The target was the DNA-directed RNA polymerase subunit Rpo11, modelled with this sequence: MNRTMNIEIIKSDKNEMELKLDNLTIAEILRVYLNNQGIKFAAWRKEHPDKPIIFRVESSGKTVKKAINEAINLMKKDCDSLLKVLK

The starting design was a minibinder of 83 residues: MTKIERAVEAAKKLAEEYGLDAEVEKKEGEAILEFIASLSQLEAVESLIEFLEQFSNKMLEESFQGPETKPGEALFRITLFEN

Computed backbone of the complex, before any changes:
């Protein structure tokens, strides 16, 4: 699988964002990390096999951008932990 | 039974082979496969989607946090529509 992912922001506000993603695995990993961190709402749908995934995030308190950045940082931390075990 | 209904029934059996407990819902013009899966089971989820794509090019895939899902799990819903 090509690890280059196409991402397009469809809608972006302080507490609301919609993204187009073309990788189901990455979308589901992001959804899991956001929900584990207590996001108000994170879900995705794919309306046709030939169309990108539509990913929707809603936040309260912190901004969606901050919530996504925190989720990504946790993903990096978990990857770093795995790398240390492999040494 | 319609083509899409037969497809989701077959997919339910395939899901059980992957260790997923899937449910089928049938509606007029629609057939729905629903199951809970974890991140470690995503390969199985994608295999079910690829299987179902053979029977309809009108398909909706959804992943969300459901009432009975644990952290790391999702409720997956795949809906086929009649062509």
């Amino acid at each position: 699988m090509n690890r280059t992912m196409n991402i397009e922001i469809i809608k972006s506000d302080k507490n609301e964002m919609e993204l187009k993603l073309d990788n189901l695995t990455i979308a589901e990993i992001l959804r899991v990390y956001l929900n584990n961190q207590g996001i108000k709402f994170a879900a995705w749908r794919k309306e046709h096999p030939d169309k990108p995934i539509i990913f929707r995030v809603e936040s309260s308190g912190k901004t969606v951008k901050k919530a996504i950045n925190e989720a990504i940082n946790l993903m990096k931390k978990d990857c770093d932990s795995l790398l240390k075990v492999l040494k | 039974m319609t083509k899409i209904e037969r497809a989701v029934e077959a997919a339910k059996k395939l899901a059980e082979e992957y260790g997923l407990d899937a449910e089928v819902e049938k509606k007029e013009g629609e057939a729905i496969l629903e199951f809970i899966a974890s991140l470690s089971q995503l390969e199985a989820v994608e295999s079910l989607i690829e299987f179902l794509e053979q029977f309809s090019n009108k398909m909706l895939e959804e992943s969300f946090q459901g009432p009975e899902t644990k952290p790391g799990e999702a409720l997956f819903r795949i809906t086929l529509f009649e062509n």

The site comprised a helical stretch of the target (L24 to N36), a strand (A42 to K46) and the following loop (E47 to P49). Binder residues L39, L42 and E46 lay against the helical stretch, while the binder's third strand paired with the target strand through backbone hydrogen bonds. All structures and outcomes described here were computational predictions, none of them tested by experiment.

The first step introduced E61V into the binder's third strand, and in terms of predicted binding it improved on the starting design. The glutamate had rested against target K46. Valine kept the backbone pairing with K46 but turned to target W44, while binder M59 lost contact with target P49. A β-branched, nonpolar residue suits both a strand and an aromatic neighbour, which may explain the gain. E61V was carried forward.

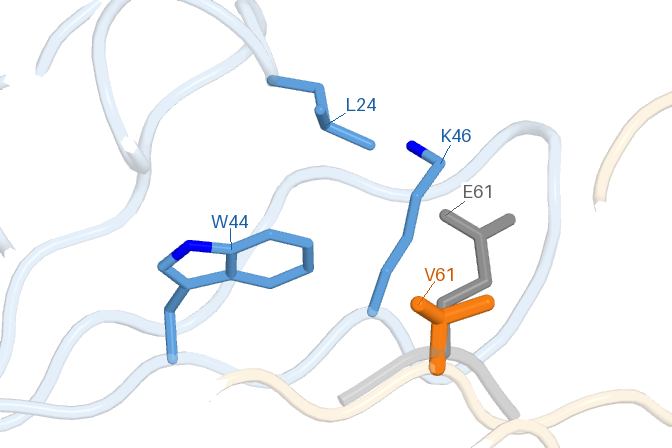
E61V beside target L24, W44 and K46, with the old side chain in grey, the new one in orange and target residues in blue. Dashes in these pictures mark polar contacts in a single prediction; some don't hold up in repeat predictions, and the text doesn't count them.

Under the next variant, L60P, interaction with the target was predicted to be disfavoured. The loop leucine had touched target R45 and E47, whereas proline reached only R45. Binder E62 gained a salt bridge to R45, but this apparently did not offset the change in the loop, and the mutation was set aside.

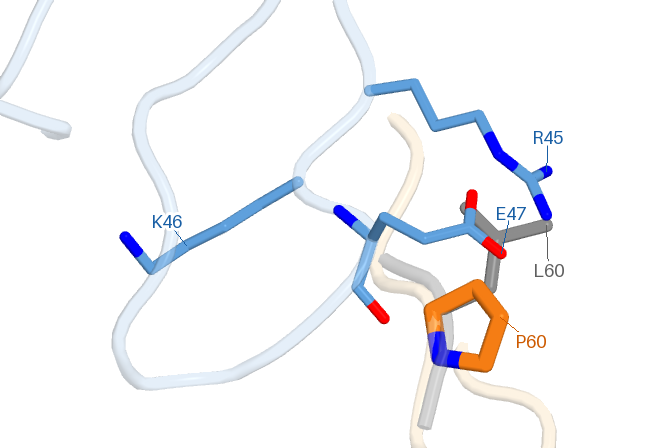
L60P with target R45, K46 and E47.

Predicted binding after L42F/A74W was greatly reduced, and the complex could no longer be modelled reliably. L42, in the binder's second helix, had nestled against target L24, T25 and E28, while A74, in its fourth strand, only grazed E28 and R31. Both replacements added aromatic bulk facing the target helix. Crowding was plausible, although it could not be assigned to either mutation.

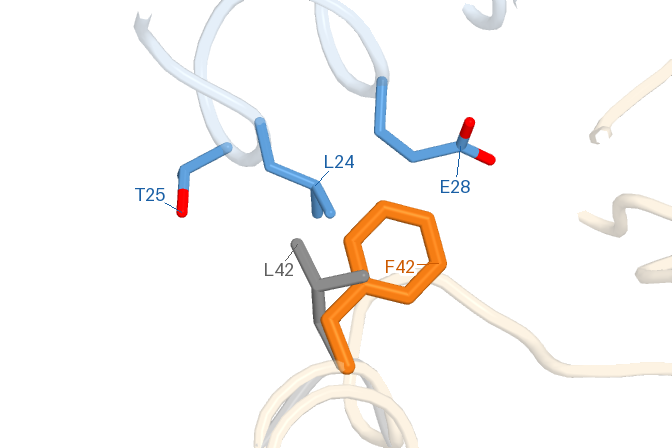
L42F overlaid on the earlier design's pose, with target L24, T25 and E28.

In terms of computed binding, Q65M was a step backward from the best design so far. Methionine preserved this loop position's contact with target N35 but could not reproduce the glutamine's hydrogen bond to target R31. The loss of a polar group, with nothing to replace it, was a likely cause.

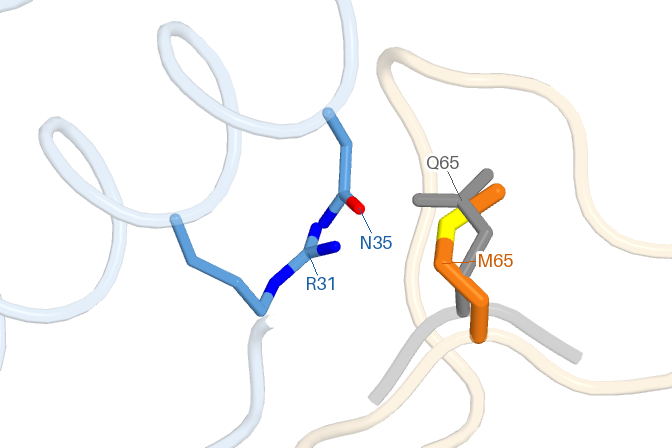
Q65M with target R31 and N35.

With E53D, in the binder's second helix, the modelled interaction was disfavoured. Aspartate touched target P49 just as glutamate had, and binder M59 regained its own contact with P49, so the contacts did not explain the decline. Aspartate's poorer fit to helices may have contributed.

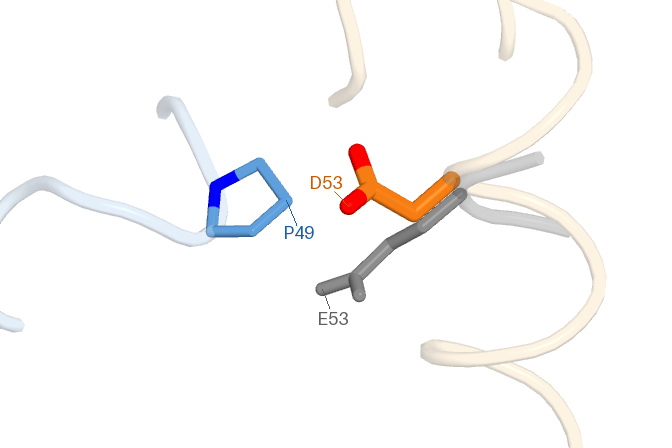
E53D with target P49.

Binding after L60P/A74S was predicted to improve. Where alanine had hardly reached target E28 and R31, S74 hydrogen-bonded to both. P60 this time retained the leucine's contacts with target R45 and E47, binder E62 formed its salt bridge to R45, and binder K58 met target H48, although binder Q65 gave up its hydrogen bond to R31. Since L60P alone had fared worse on the same background, the comparison pointed to A74S, whose small hydroxyl can both donate to a carboxylate and accept from an arginine. Serine was not tested without the proline, and both mutations were carried forward.

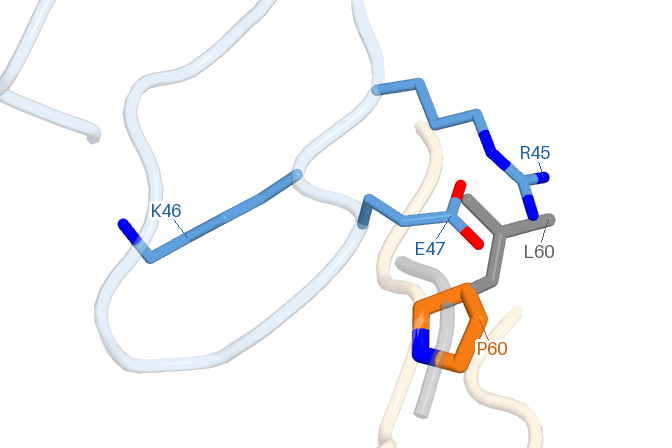
L60P with target R45, K46 and E47.

For predicted binding, L42F/M59G was a large step backward and gave no dependable binding geometry. Binder L42 had been seated against target T25 and E28, whereas M59 had only brushed target K46, E47 and P49. This second setback involving phenylalanine cast suspicion on position 42, but glycine could also have loosened the binder's loop.

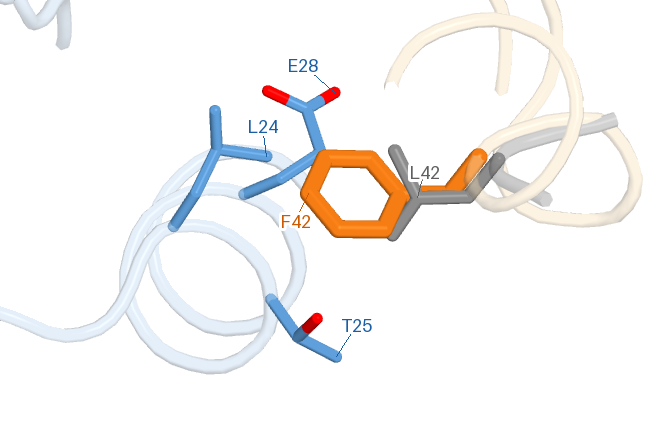
L42F superimposed on the earlier design's pose, with target L24, T25 and E28.

Under the single mutation L42T, interaction was predicted to be strongly disfavoured, and the binder could not be placed with confidence. This isolated the importance of the leucine that lay against target T25 and E28. Threonine is shorter, more polar and less suited to a helix, so it probably could not cover the same surface.

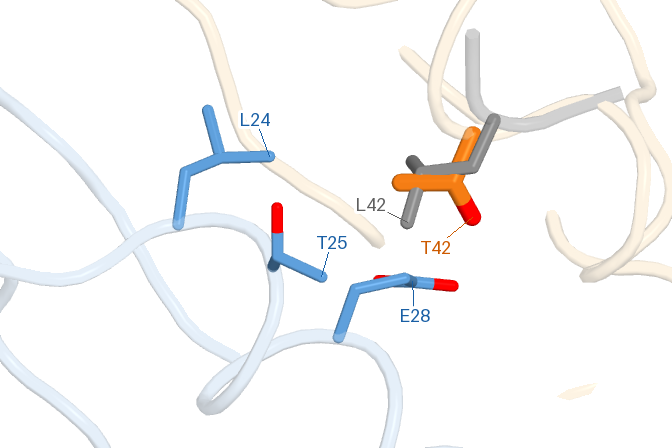
L42T overlaid on the earlier design's pose, with target L24, T25 and E28.

Computed binding after F51Y was improved. Neither residue at this position in the binder's second helix made a consistent contact with the target, so the interface offered no direct explanation. The added hydroxyl may have acted through the binder's own structure. F51Y joined the best design so far.

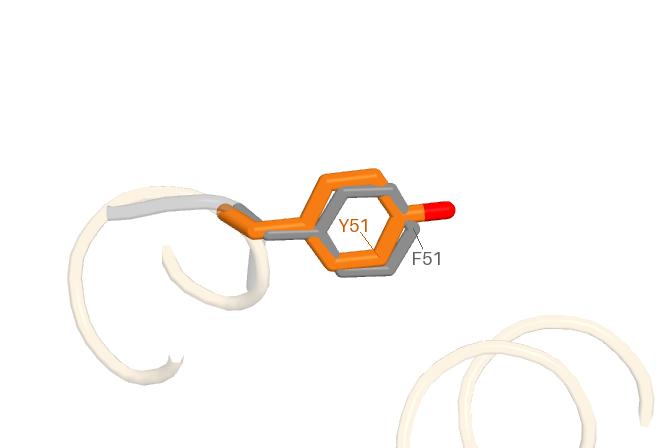
F51Y, with no target residue near enough to be drawn.

In terms of predicted binding, P60K was neither a gain nor a loss. Proline had leaned on target R45, and lysine leaned instead on target E47. The salt bridges from binder K58 to E47 and from binder E62 to R45 disappeared, as did the contact of binder F76 with target W44. These interactions therefore seemed dispensable in this setting, but without any benefit from lysine, proline was retained.

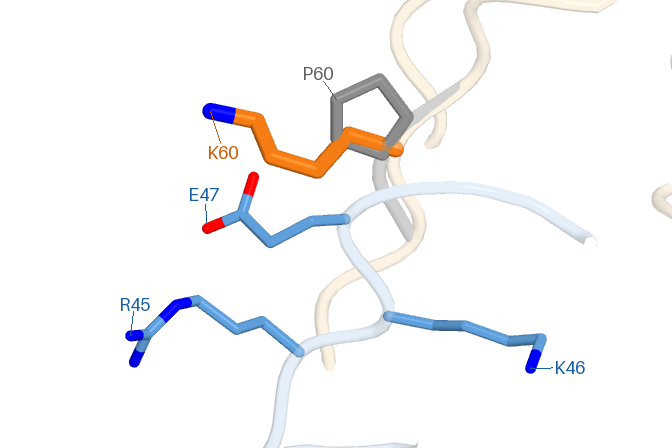
P60K with target R45, K46 and E47.

Under the G72A/F76H variant, the modelled interaction was essentially unaffected. The hydrogen bond from binder position 72 to target N36 used the backbone and survived the added methyl group. In the fourth strand, H76 kept the phenylalanine's contact with target E28 but not with W44, while binder P71 gained a backbone hydrogen bond to target N35. The changes may have been individually minor or may have cancelled, and neither mutation was kept.

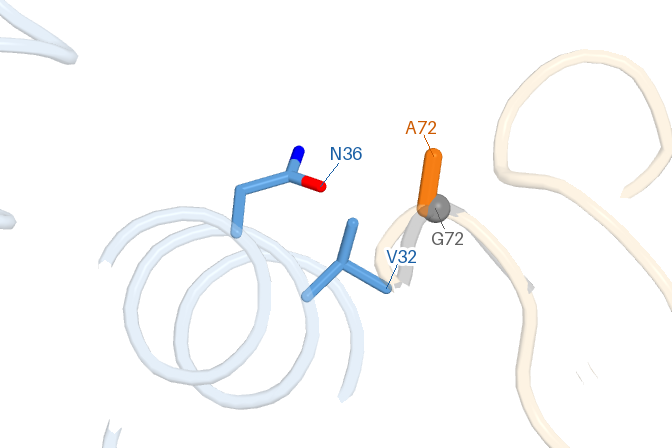
G72A with target V32 and N36.

Predicted binding after V61F fell sharply. The ring retained the valine's contact with target W44 and the backbone pairing with K46, and it also reached target L24. Binder L42 and M59 gained contacts with target L24 and P49, respectively. However, hydrogen bonds from binder E46 to target T25 and from binder Q65 to target N35 were lost, along with the salt bridge from binder K58 to target E47. The larger side chain may have gained its extra contact by displacing the surrounding interface.

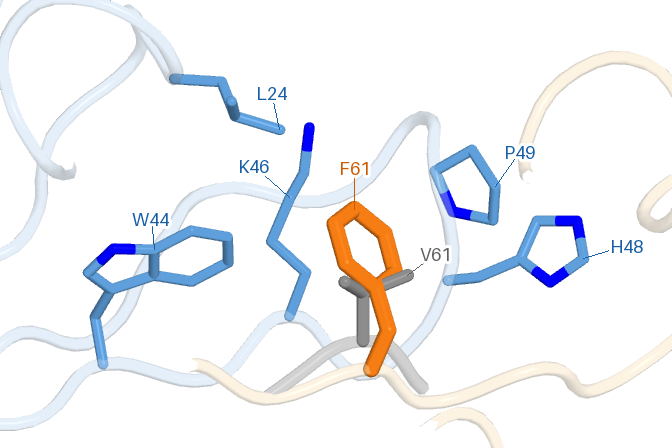
V61F with target L24, W44, K46, H48 and P49.

In terms of computed binding, E46F/P71E was far behind the best design so far, and no reliable arrangement of the two chains emerged. E46, in the binder's second helix, had touched target L24 and hydrogen-bonded to both the backbone and side chain of T25, bonds that a phenyl ring cannot make. Binder P71 had only skimmed target V32, N35 and N36. Losing the glutamate's bonds was the more obvious explanation, but an effect of removing the loop proline could not be excluded.

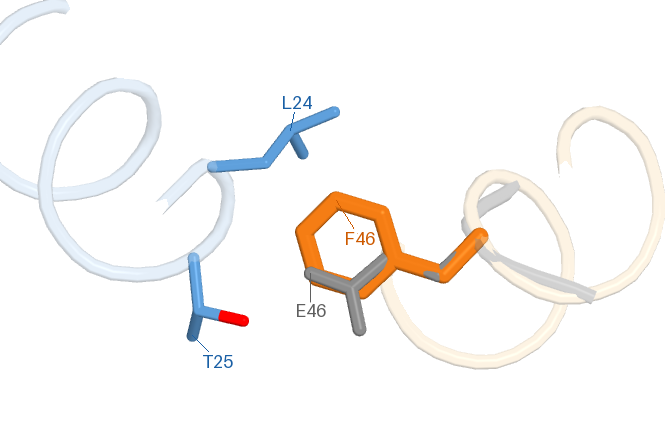
E46F superimposed on the earlier design's pose, with target L24 and T25.

With L42I/S63V, interaction was predicted to be heavily disfavoured, leaving the binder's placement uncertain. Isoleucine changed the shape of the side chain facing target T25 and E28. Binder S63 had paired with and rested against target W44 while hydrogen-bonding to E28 and R31, and valine lacks the hydroxyl needed for the latter role. Either mutation could have been responsible.

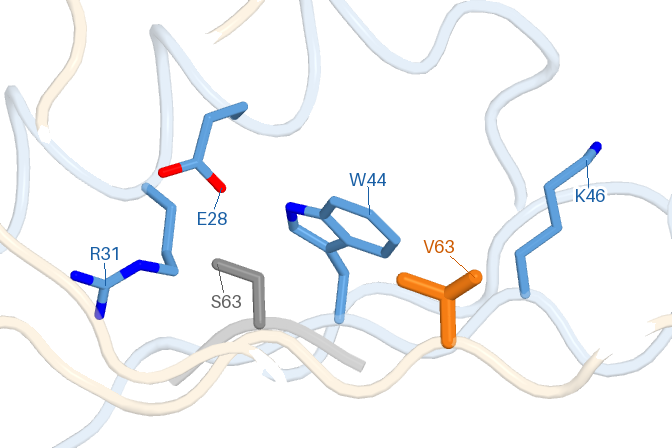
S63V overlaid on the earlier design's pose, with target E28, R31, W44 and K46.

Modelled binding after E62L was much reduced, with no trustworthy structure for the complex. This third-strand glutamate had lain along target R45 and formed a salt bridge with it. Leucine removed the complementary charge, yet the same bridge had vanished harmlessly with P60K. The bridge alone was thus an incomplete explanation, and placing a nonpolar group beside the arginine may have carried its own cost.

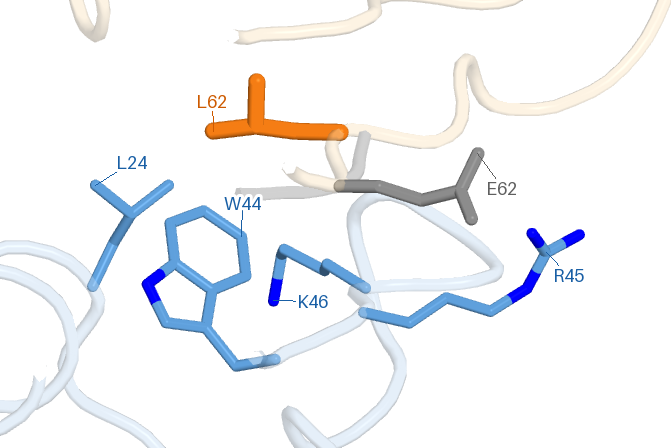
E62L superimposed on the earlier design's pose, with target L24, W44, R45 and K46.

For predicted binding, V61I was about level with the best design so far. Isoleucine maintained the strand pairing and the contact with target W44, and extended to target K46 and P49. The position apparently accommodated a slightly larger β-branched residue, unlike phenylalanine, but the added contact brought no clear advantage and valine stayed.

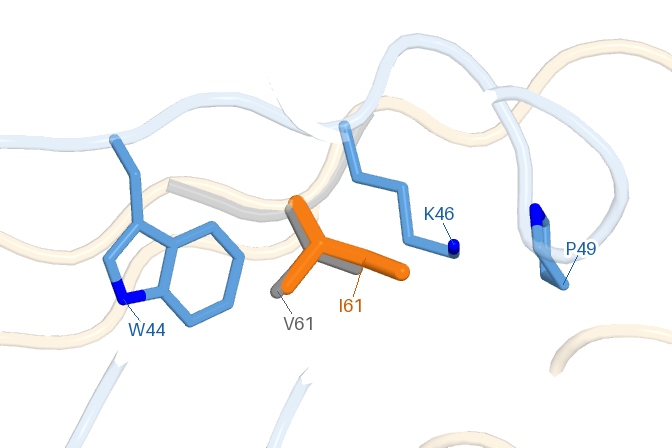
V61I with target W44, K46 and P49.

Under the S63G variant, interaction was expected to be disfavoured. Glycine preserved the backbone pairing with target W44 but lost the serine's side-chain contact there and its hydrogen bonds to target E28 and R31. This suggested that the side chain contributed beyond strand pairing, although glycine's flexibility may also have unsettled the strand.

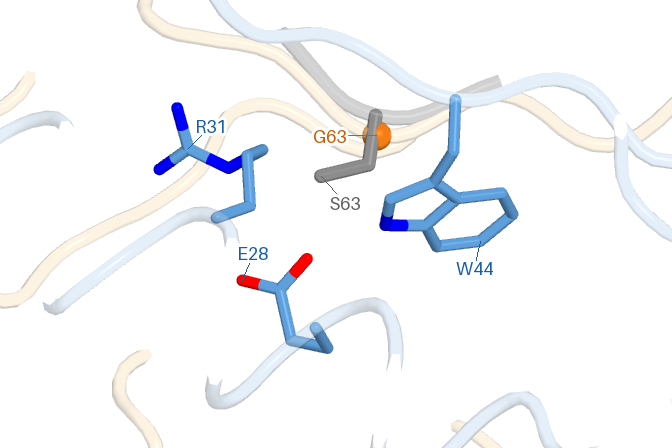
S63G with target E28, R31 and W44.

Predicted binding after M59S was more or less unchanged. Both residues lay at the fringe of target K46 and E47, consistent with a loop position that contributed little directly. The salt bridge from binder K58 to target E47 was lost, as were the contacts of binder P60 with target R45 and binder F76 with target W44, all without evident cost. The mutation was not adopted.

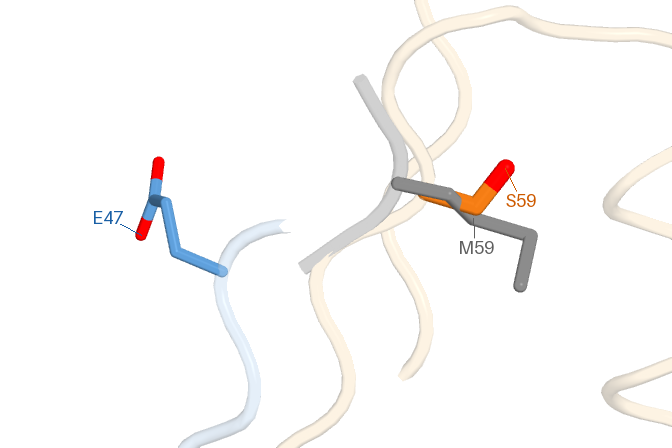
M59S with target E47.

The best design overall carried F51Y/L60P/E61V/A74S. It had a confidently modelled interface and was predicted to bind far better than the starting design. Its sequence was: MTKIERAVEAAKKLAEEYGLDAEVEKKEGEAILEFIASLSQLEAVESLIEYLEQFSNKMPVESFQGPETKPGESLFRITLFEN

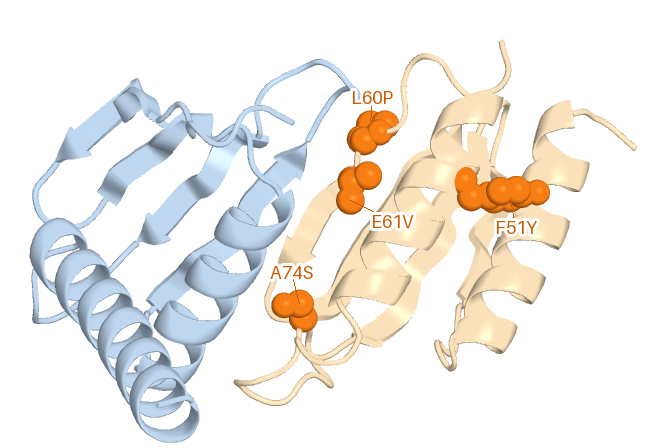
The final complex, with the target in pale blue, the binder in pale orange and side chains that differ from the start as orange spheres.

Taken together, the predictions favoured a binder that paired a strand with target W44 and K46 while fitting closely against the neighbouring helix. Along that strand, they favoured valine or isoleucine at 61 beside target W44, glutamate at 62 opposite target R45, and serine at 63. Serines at 63 and 74 both supplied small hydrogen-bonding groups to target E28 and R31. Against the helix, leucine was preferred at 42, where every variant carrying a replacement fared far worse, although only threonine was tested alone. Binder E46 bonded to target T25 and L39 covered target E28, I29 and V32, but the former was changed only in a pair and the latter never. Glutamate was preferred to aspartate at 53, glutamine to methionine at 65, and tyrosine to phenylalanine at 51, the last without a direct contact to explain it.

Binder positions 59, 60, 72 and 76 appeared more tolerant, though proline at 60 was part of a gain only alongside S74. The predictions argued against aromatic bulk at 61, against changing L42, and against removing the polar groups at 62, 63 and 65 that faced the target's charged and polar residues.